The target is ICEBs1 excisionase, from Bacillota.

Target sequence: MSRDRKIVNIDRKEDELSQITMLNAKDVQKILQVSQAKAYEIIRSLNMELKEKGFYVLQGKINKDYFEERFYGKG

Starting nanobody, numbered sequentially along the chain: QVQLQESGGGLVQAGGSLRLSCAASGNIADSLAAGWYRQAPGKERELVAGIRIVGVTDYADSVKGRFTISRDNAKNTVYLQMNSLKPEDTAVYYCAVSDDIGGFGVDAMDYWGQGTQVTVSS

The predicted pose of the binder on its target:
Amino acid sequence: MSRDRKIVNIDRKEDELSQITMLNAKDVQKILQVSQAKAYEIIRSLNMELKEKGFYVLQGKINKDYFEERFYGKG
Amino acid sequence: QVQLQESGGGLVQAGGSLRLSCAASGNIADSLAAGWYRQAPGKERELVAGIRIVGVTDYADSVKGRFTISRDNAKNTVYLQMNSLKPEDTAVYYCAVSDDIGGFGVDAMDYWGQGTQVTVSS
Repeated sequence: MSRDRKIVNIDRKEDELSQITMLNAKDVQKILQVSQAKAYEIIRSLNMELKEKGFYVLQGKINKDYFEERFYGKG
Repeated sequence: QVQLQESGGGLVQAGGSLRLSCAASGNIADSLAAGWYRQAPGKERELVAGIRIVGVTDYADSVKGRFTISRDNAKNTVYLQMNSLKPEDTAVYYCAVSDDIGGFGVDAMDYWGQGTQVTVSS
């Protein structure tokens, strides 16, 4: 049985999507003010959550909307 | 490994204020969540206030409007400002931090302090 893979890209304003829809480790470092090692760890953890939910992920990058949900949403 | 040391507890009259500090031996800038918990005799340890690395906070209903959690990564310290104290706030207060994304549950915290006693007399 093949697993459906999805990129978590919600319909957004074009100017927001034309800038960045994925965050790399440097982006995470800047936003959270964490170490580089921690930024990579965070990206890996969030991508593991997305994989468990059946979403397609890119190594070393994290969907910006999911990142914001996990850190700024109610937990 | 992070070691946490609470201070600022003591005896205070009802209606008074205390400020608890939690000093870390390691760099807490990488800690994604921090919290203050309390345990009264014969009761389970409960969340009082939590703060995520991005500044989002959560409070127990019993302390909302009276207590304020904050963190200062430059000073490697987490604070709990406690105002309008009541005898029901009497407990040992613990600081804890987590390295992972998650909630503020006791089981989610990775490192704990030794605790500081707060006693509120009527």

The structures and effects on binding described here were computed, not measured, and are best read as plausible estimates.

The first round tried V54M in the nanobody's CDR2, and predicted binding was weaker. Val54 had rested against the target's aromatic residues Phe71 and Tyr72, whereas the methionine variant could not be placed reliably on the target. Methionine is also hydrophobic, so its greater length and flexibility were the likelier problem. Valine stayed.

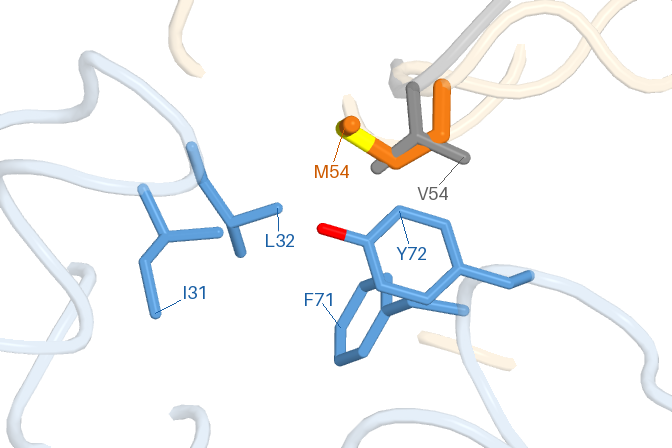
V54M is shown near target Ile31, Leu32, Phe71 and Tyr72, with the old side chain in gray, the new one in orange and target residues in blue. Only one of the repeated predictions is pictured each time, with dashes for its possible hydrogen bonds; only those that persist from model to model count as bonds in the text.

L32I, in CDR1, ranked lower than the starting design and was dropped. The nanobody's Leu32 had lain against the target's Lys38, Ile42 and Phe71, but with isoleucine the binding arrangement became uncertain. The two side chains are the same size, which suggests that shape mattered: isoleucine branches closer to the backbone.

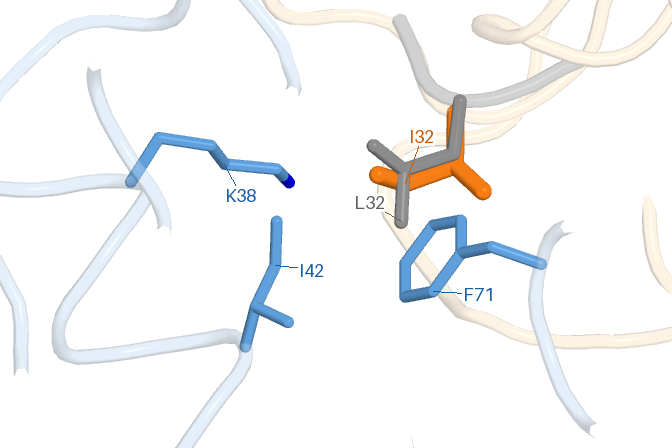
L32I is shown with target Lys38, Ile42 and Phe71.

Next came A33F, also in CDR1, which was predicted to stabilize the complex. Ala33 had made no consistent contact, while Phe33 reached the target's Arg70 and Phe71. An aromatic ring can lie along an arginine side chain and against another ring, so it probably filled unused space. The nanobody's Arg52 also gained contact with Phe71, and its Ile101 with target Ser45 and Glu49. These gains evidently outweighed the release of nanobody Asp30 from its hydrogen bonds to target Ser35 and its contact with Lys38. The A33F variant became the best design so far.

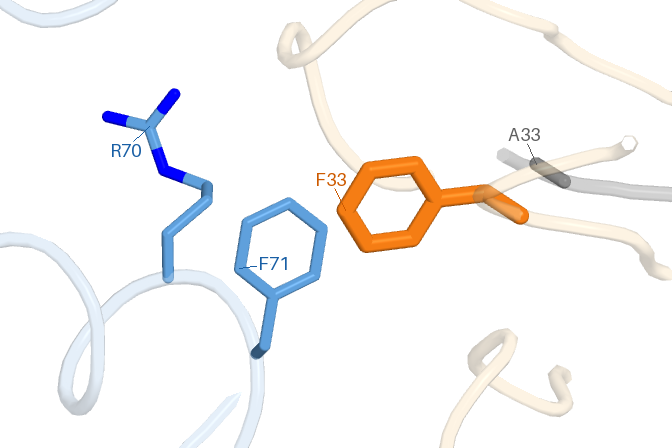
A33F is shown with target Arg70 and Phe71.

On that background, V54W was computed to be strongly unfavorable. Val54 now leaned on the target's Tyr72, and replacing it with tryptophan left no dependable model of the complex. An aromatic partner might seem attractive for a tyrosine, but, as with methionine, there may have been too little room.

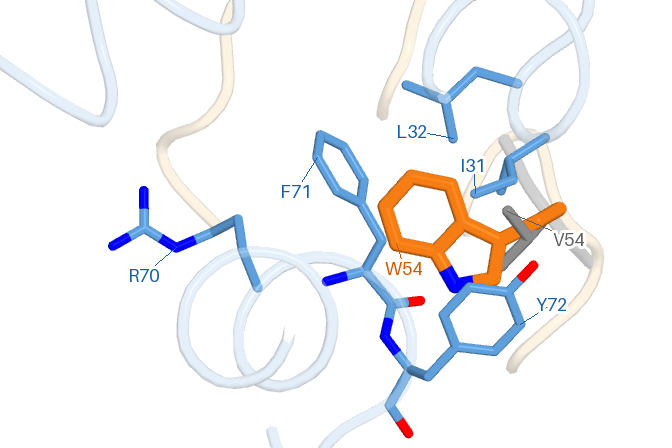
V54W, laid onto the earlier design's pose, is shown with target Ile31, Leu32, Arg70, Phe71 and Tyr72.

With I101L, in CDR3, predicted binding was much weaker. Ile101 had sat against the target's helical residues Ser45, Leu46 and Glu49, while its backbone formed a hydrogen bond to Arg70. The leucine variant found no convincing position. Moving the branch outward along the side chain may have spoiled the fit, so isoleucine was retained.

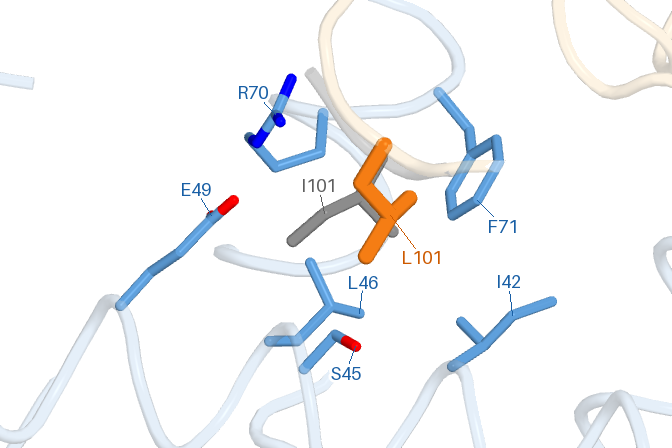
I101L is shown with target Ile42, Ser45, Leu46, Glu49, Arg70 and Phe71.

The mutation L32G ranked far worse than the best design so far. The nanobody's Leu32 had covered the target's Ile42 and Phe71, and without it the docking was unclear. Glycine offers no side chain to bury against this hydrophobic patch, and it may also have loosened CDR1.

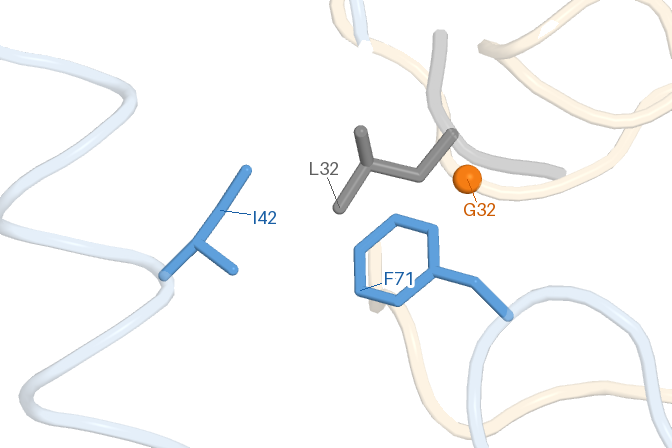
L32G is shown with target Ile42 and Phe71.

I101V was predicted to stabilize the complex greatly. Val101 kept the contacts with target Ser45 and Leu46 and the backbone hydrogen bond to Arg70, but touched Ile42 in place of Glu49. The nanobody's Arg52 also picked up the target's Tyr72. Valine preserves isoleucine's branch near the backbone with one carbon fewer, which plausibly let it settle against a hydrophobic neighbor instead of a charged one. The best design so far now carried A33F+I101V.

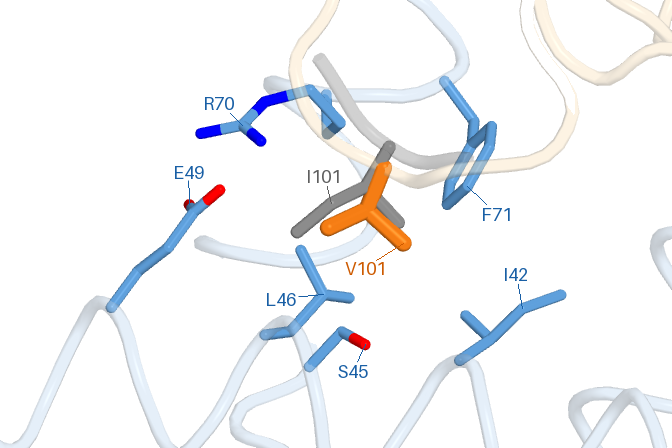
I101V is shown with target Ile42, Ser45, Leu46, Glu49, Arg70 and Phe71.

At the same position, V101K ranked far lower and was discarded. Valine had nestled against target Ile42, Ser45 and Leu46, whereas the lysine variant had no well-defined binding mode. Although the target's Glu49 was nearby, a long, charged side chain was probably a poor match for a compact, largely hydrophobic site beside Arg70.

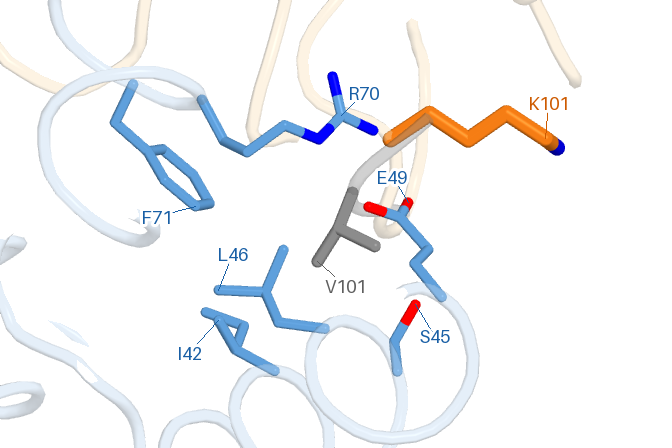
V101K is shown with target Ile42, Ser45, Leu46, Glu49, Arg70 and Phe71.

The next round tested V56W in CDR2, which was computed to be unfavorable. Val56 had touched the target's Tyr72, and Trp56 kept that contact while extending to Gly73 in the adjoining loop. The nanobody's Val54 regained Phe71, and its Arg52 formed a hydrogen bond to the Gly73 backbone but lost Tyr72. That loss may have mattered, though the contacts did not clearly explain the result. Valine remained.

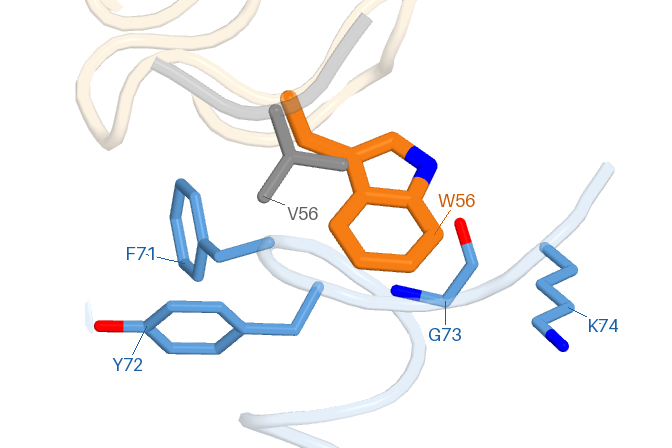
V56W is shown with target Phe71, Tyr72, Gly73 and Lys74.

V54F made predicted binding much weaker. In place of valine's contact with target Tyr72, there was no trustworthy placement of the nanobody at all. Methionine, tryptophan and phenylalanine had now all fared worse than valine, pointing to a size limit at this position.

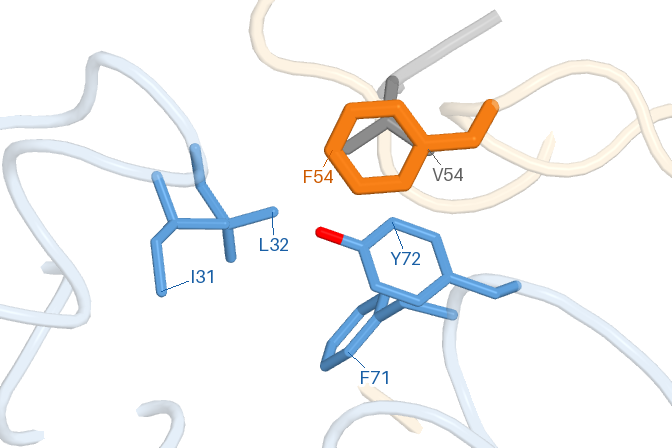
V54F is shown with target Ile31, Leu32, Phe71 and Tyr72.

Its CDR2 neighbor was changed by I53L, which was predicted to destabilize the complex markedly. Ile53 had pressed on the target's Phe71, whereas Leu53 touched the target's Leu32 instead. The nanobody's own Leu32 gained target Lys38, and its Arg52 gained a hydrogen bond to the Glu69 backbone while losing Tyr72. The new contacts apparently could not make up for a poorer grip on the aromatic pair, and isoleucine was kept.

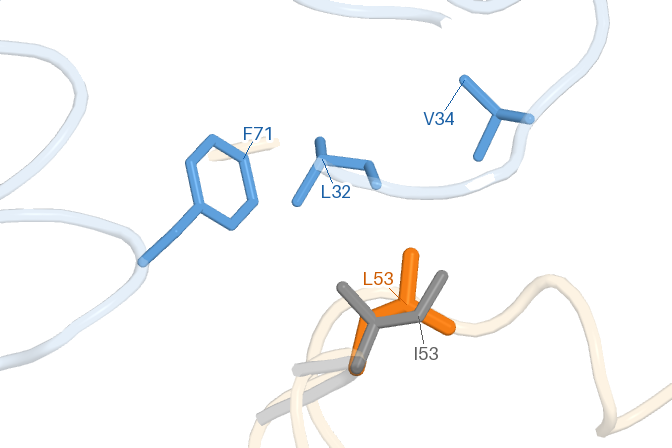
I53L is shown with target Leu32, Val34 and Phe71.

R52G, also in CDR2, ranked far worse. Arg52 had formed a hydrogen bond to the backbone of target Arg70 while lying against Phe71 and Tyr72. Arginine suits such a site because its tip can donate to a backbone carbonyl while the rest of it covers aromatic rings. Glycine can do neither, which likely explains why the modelled complex became unreliable.

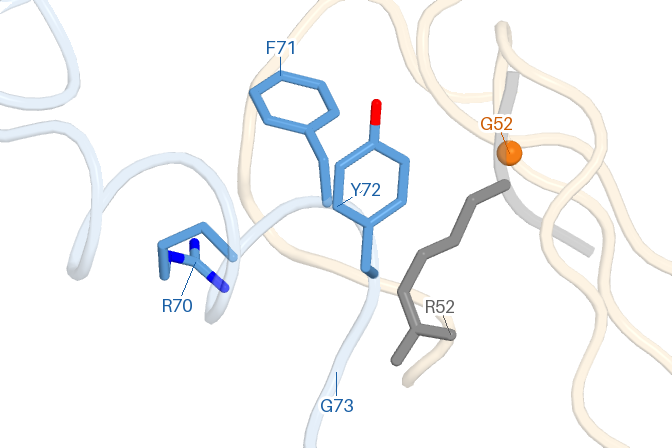
R52G is shown with target Arg70, Phe71, Tyr72 and Gly73.

In CDR3, G103D was computed to be highly unfavorable. Gly103 had only grazed the target's Arg70, and although aspartate could in principle pair with that arginine, the variant did not dock convincingly. So light a contact explained little; the loop may have needed glycine's small size or backbone freedom.

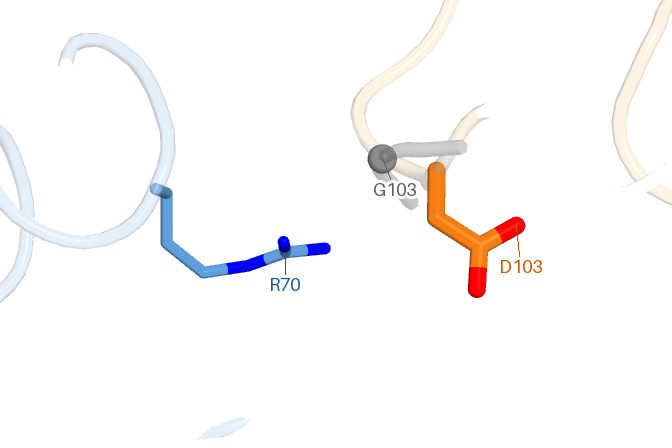
G103D is shown with target Arg70.

Back in CDR1, L32E ranked much lower than the best design so far. Leucine's packing against target Ile42 and Phe71 gave way to an uncertain arrangement. Burying a negative charge on those residues would be costly, even with the target's Lys38 close by. Together with the isoleucine and glycine results, this suggested a need for both leucine's hydrophobicity and its shape.

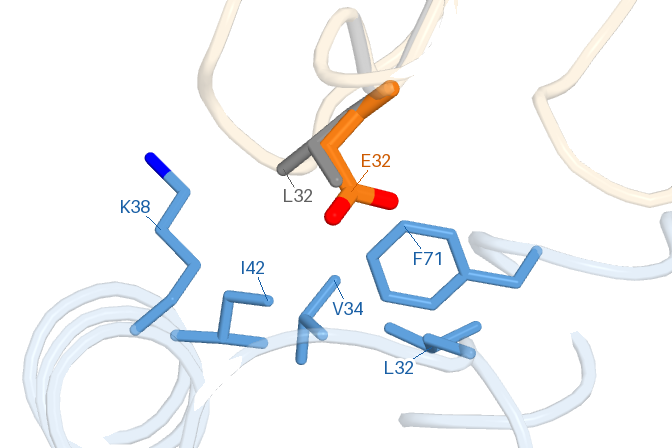
L32E, laid onto the earlier design's pose, is shown with target Leu32, Val34, Lys38, Ile42 and Phe71.

Predicted binding was far weaker with F33L. Phe33 had spanned the target's Arg70 and Phe71, and the leucine variant yielded no credible complex. Since alanine had also ranked below phenylalanine, the broad, flat ring seemed to supply something that aliphatic side chains did not. Phe33 stayed.

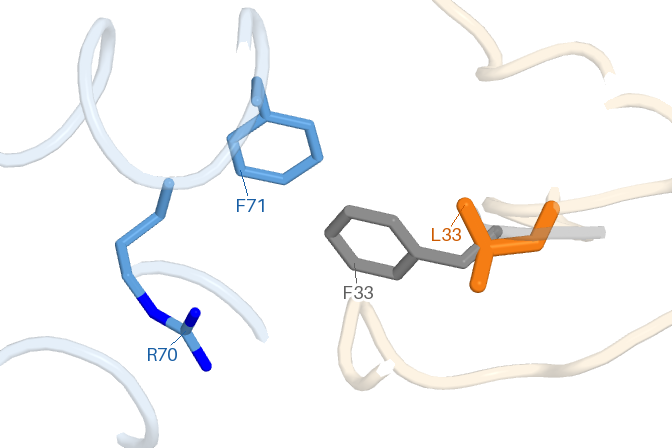
F33L is shown with target Arg70 and Phe71.

The following round returned to CDR2 with V54T, and predicted binding was stronger. Val54 had touched target Tyr72, while Thr54 lay against both Phe71 and Tyr72 and formed a hydrogen bond to the Phe71 backbone. The nanobody's Leu32 also regained target Lys38. Threonine is nearly valine's shape, with a hydroxyl in place of a methyl, so it probably added a polar bond without the bulk of the earlier replacements. The best design so far became A33F+V54T+I101V.

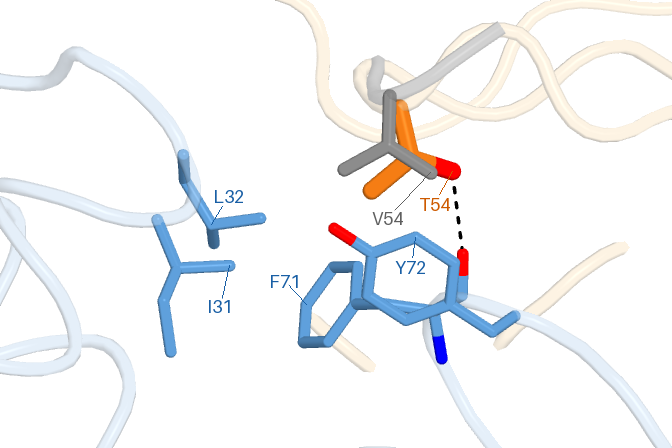
V54T is shown with target Ile31, Leu32, Phe71 and Tyr72.

V101L was predicted to destabilize that complex severely and was not kept. Val101 had held target Ile42, Ser45 and Leu46, with its backbone bonded to Arg70, but leucine again left the nanobody's position in doubt. Seeing this on two backgrounds strengthened the inference that the site preferred a short side chain branched near the backbone.

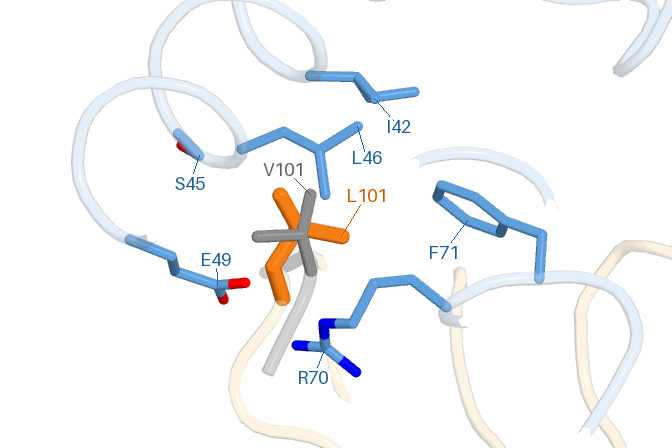
V101L is shown with target Ile42, Ser45, Leu46, Glu49, Arg70 and Phe71.

Next door in CDR3, G102P ranked far worse. Gly102 had merely brushed target Glu49 and Arg70, whereas Pro102 packed against Leu46 and Phe71 and made a backbone hydrogen bond to Arg70. However, the nanobody's Val101 lost its own bond to Arg70, its Phe33 lost contact with that residue, and its Arg52 lost Tyr72. The rigid proline probably reshaped the loop, gaining local contacts at the expense of more useful ones. Glycine was retained.

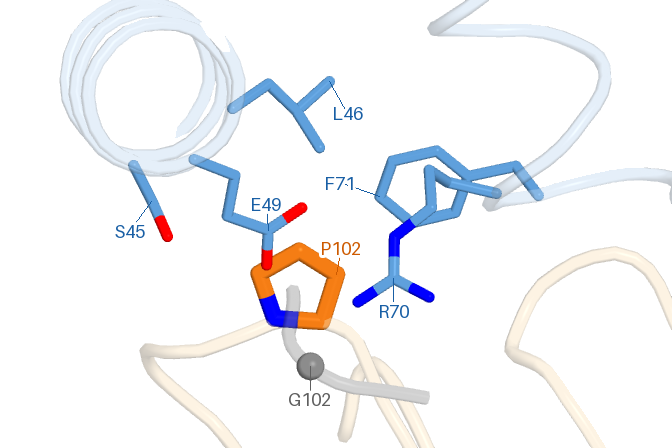
G102P is shown with target Ser45, Leu46, Glu49, Arg70 and Phe71.

The best design overall was A33F+V54T+I101V, which ranked far better than the starting nanobody and had a confidently predicted interface.

Final sequence: QVQLQESGGGLVQAGGSLRLSCAASGNIADSLFAGWYRQAPGKERELVAGIRITGVTDYADSVKGRFTISRDNAKNTVYLQMNSLKPEDTAVYYCAVSDDVGGFGVDAMDYWGQGTQVTVSS

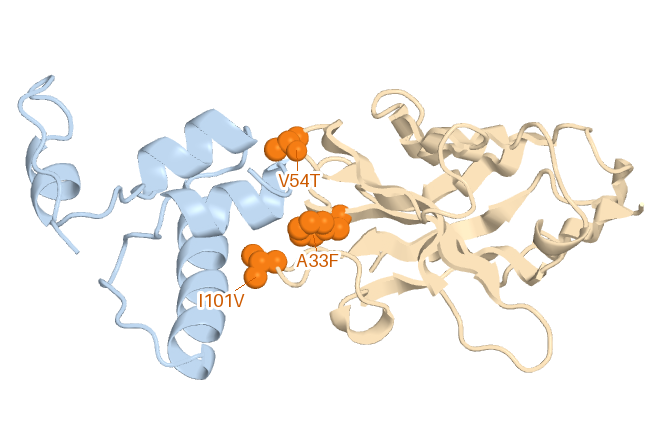
The whole final complex is shown with the target in pale blue, the nanobody in pale orange and the side chains that differ from the start as orange spheres.

Taken together, the predictions favored a binder that surrounded the target's Arg70, Phe71 and Tyr72 and also covered the helical surface formed by Lys38, Ile42, Ser45 and Leu46. Phe71 was the hub, touched by the nanobody's Leu32, Phe33, Arg52, Ile53 and Thr54. The preferred side chains were leucine at 32 for hydrophobic packing, an aromatic ring at 33, arginine at 52 for packing and a backbone hydrogen bond, isoleucine at 53, and a small hydroxyl-bearing residue at 54. Compact valines suited position 56, beside target Tyr72, and position 101, against the helix. The nanobody's Asp99 backbone bonded to target Lys38 and its Asp100 to Ser45, though neither was tested by mutation.

The predictions disfavored bulky side chains at nanobody positions 54 and 56, a charge at 32 or 101, stripping the side chain from 32 or 52, and replacing the CDR3 glycines with proline at 102 or aspartate at 103. Even swaps between leucine and isoleucine were unfavorable at 32, 53 and 101. In these models, the target rewarded a close match of shape more than added bulk or extra contacts.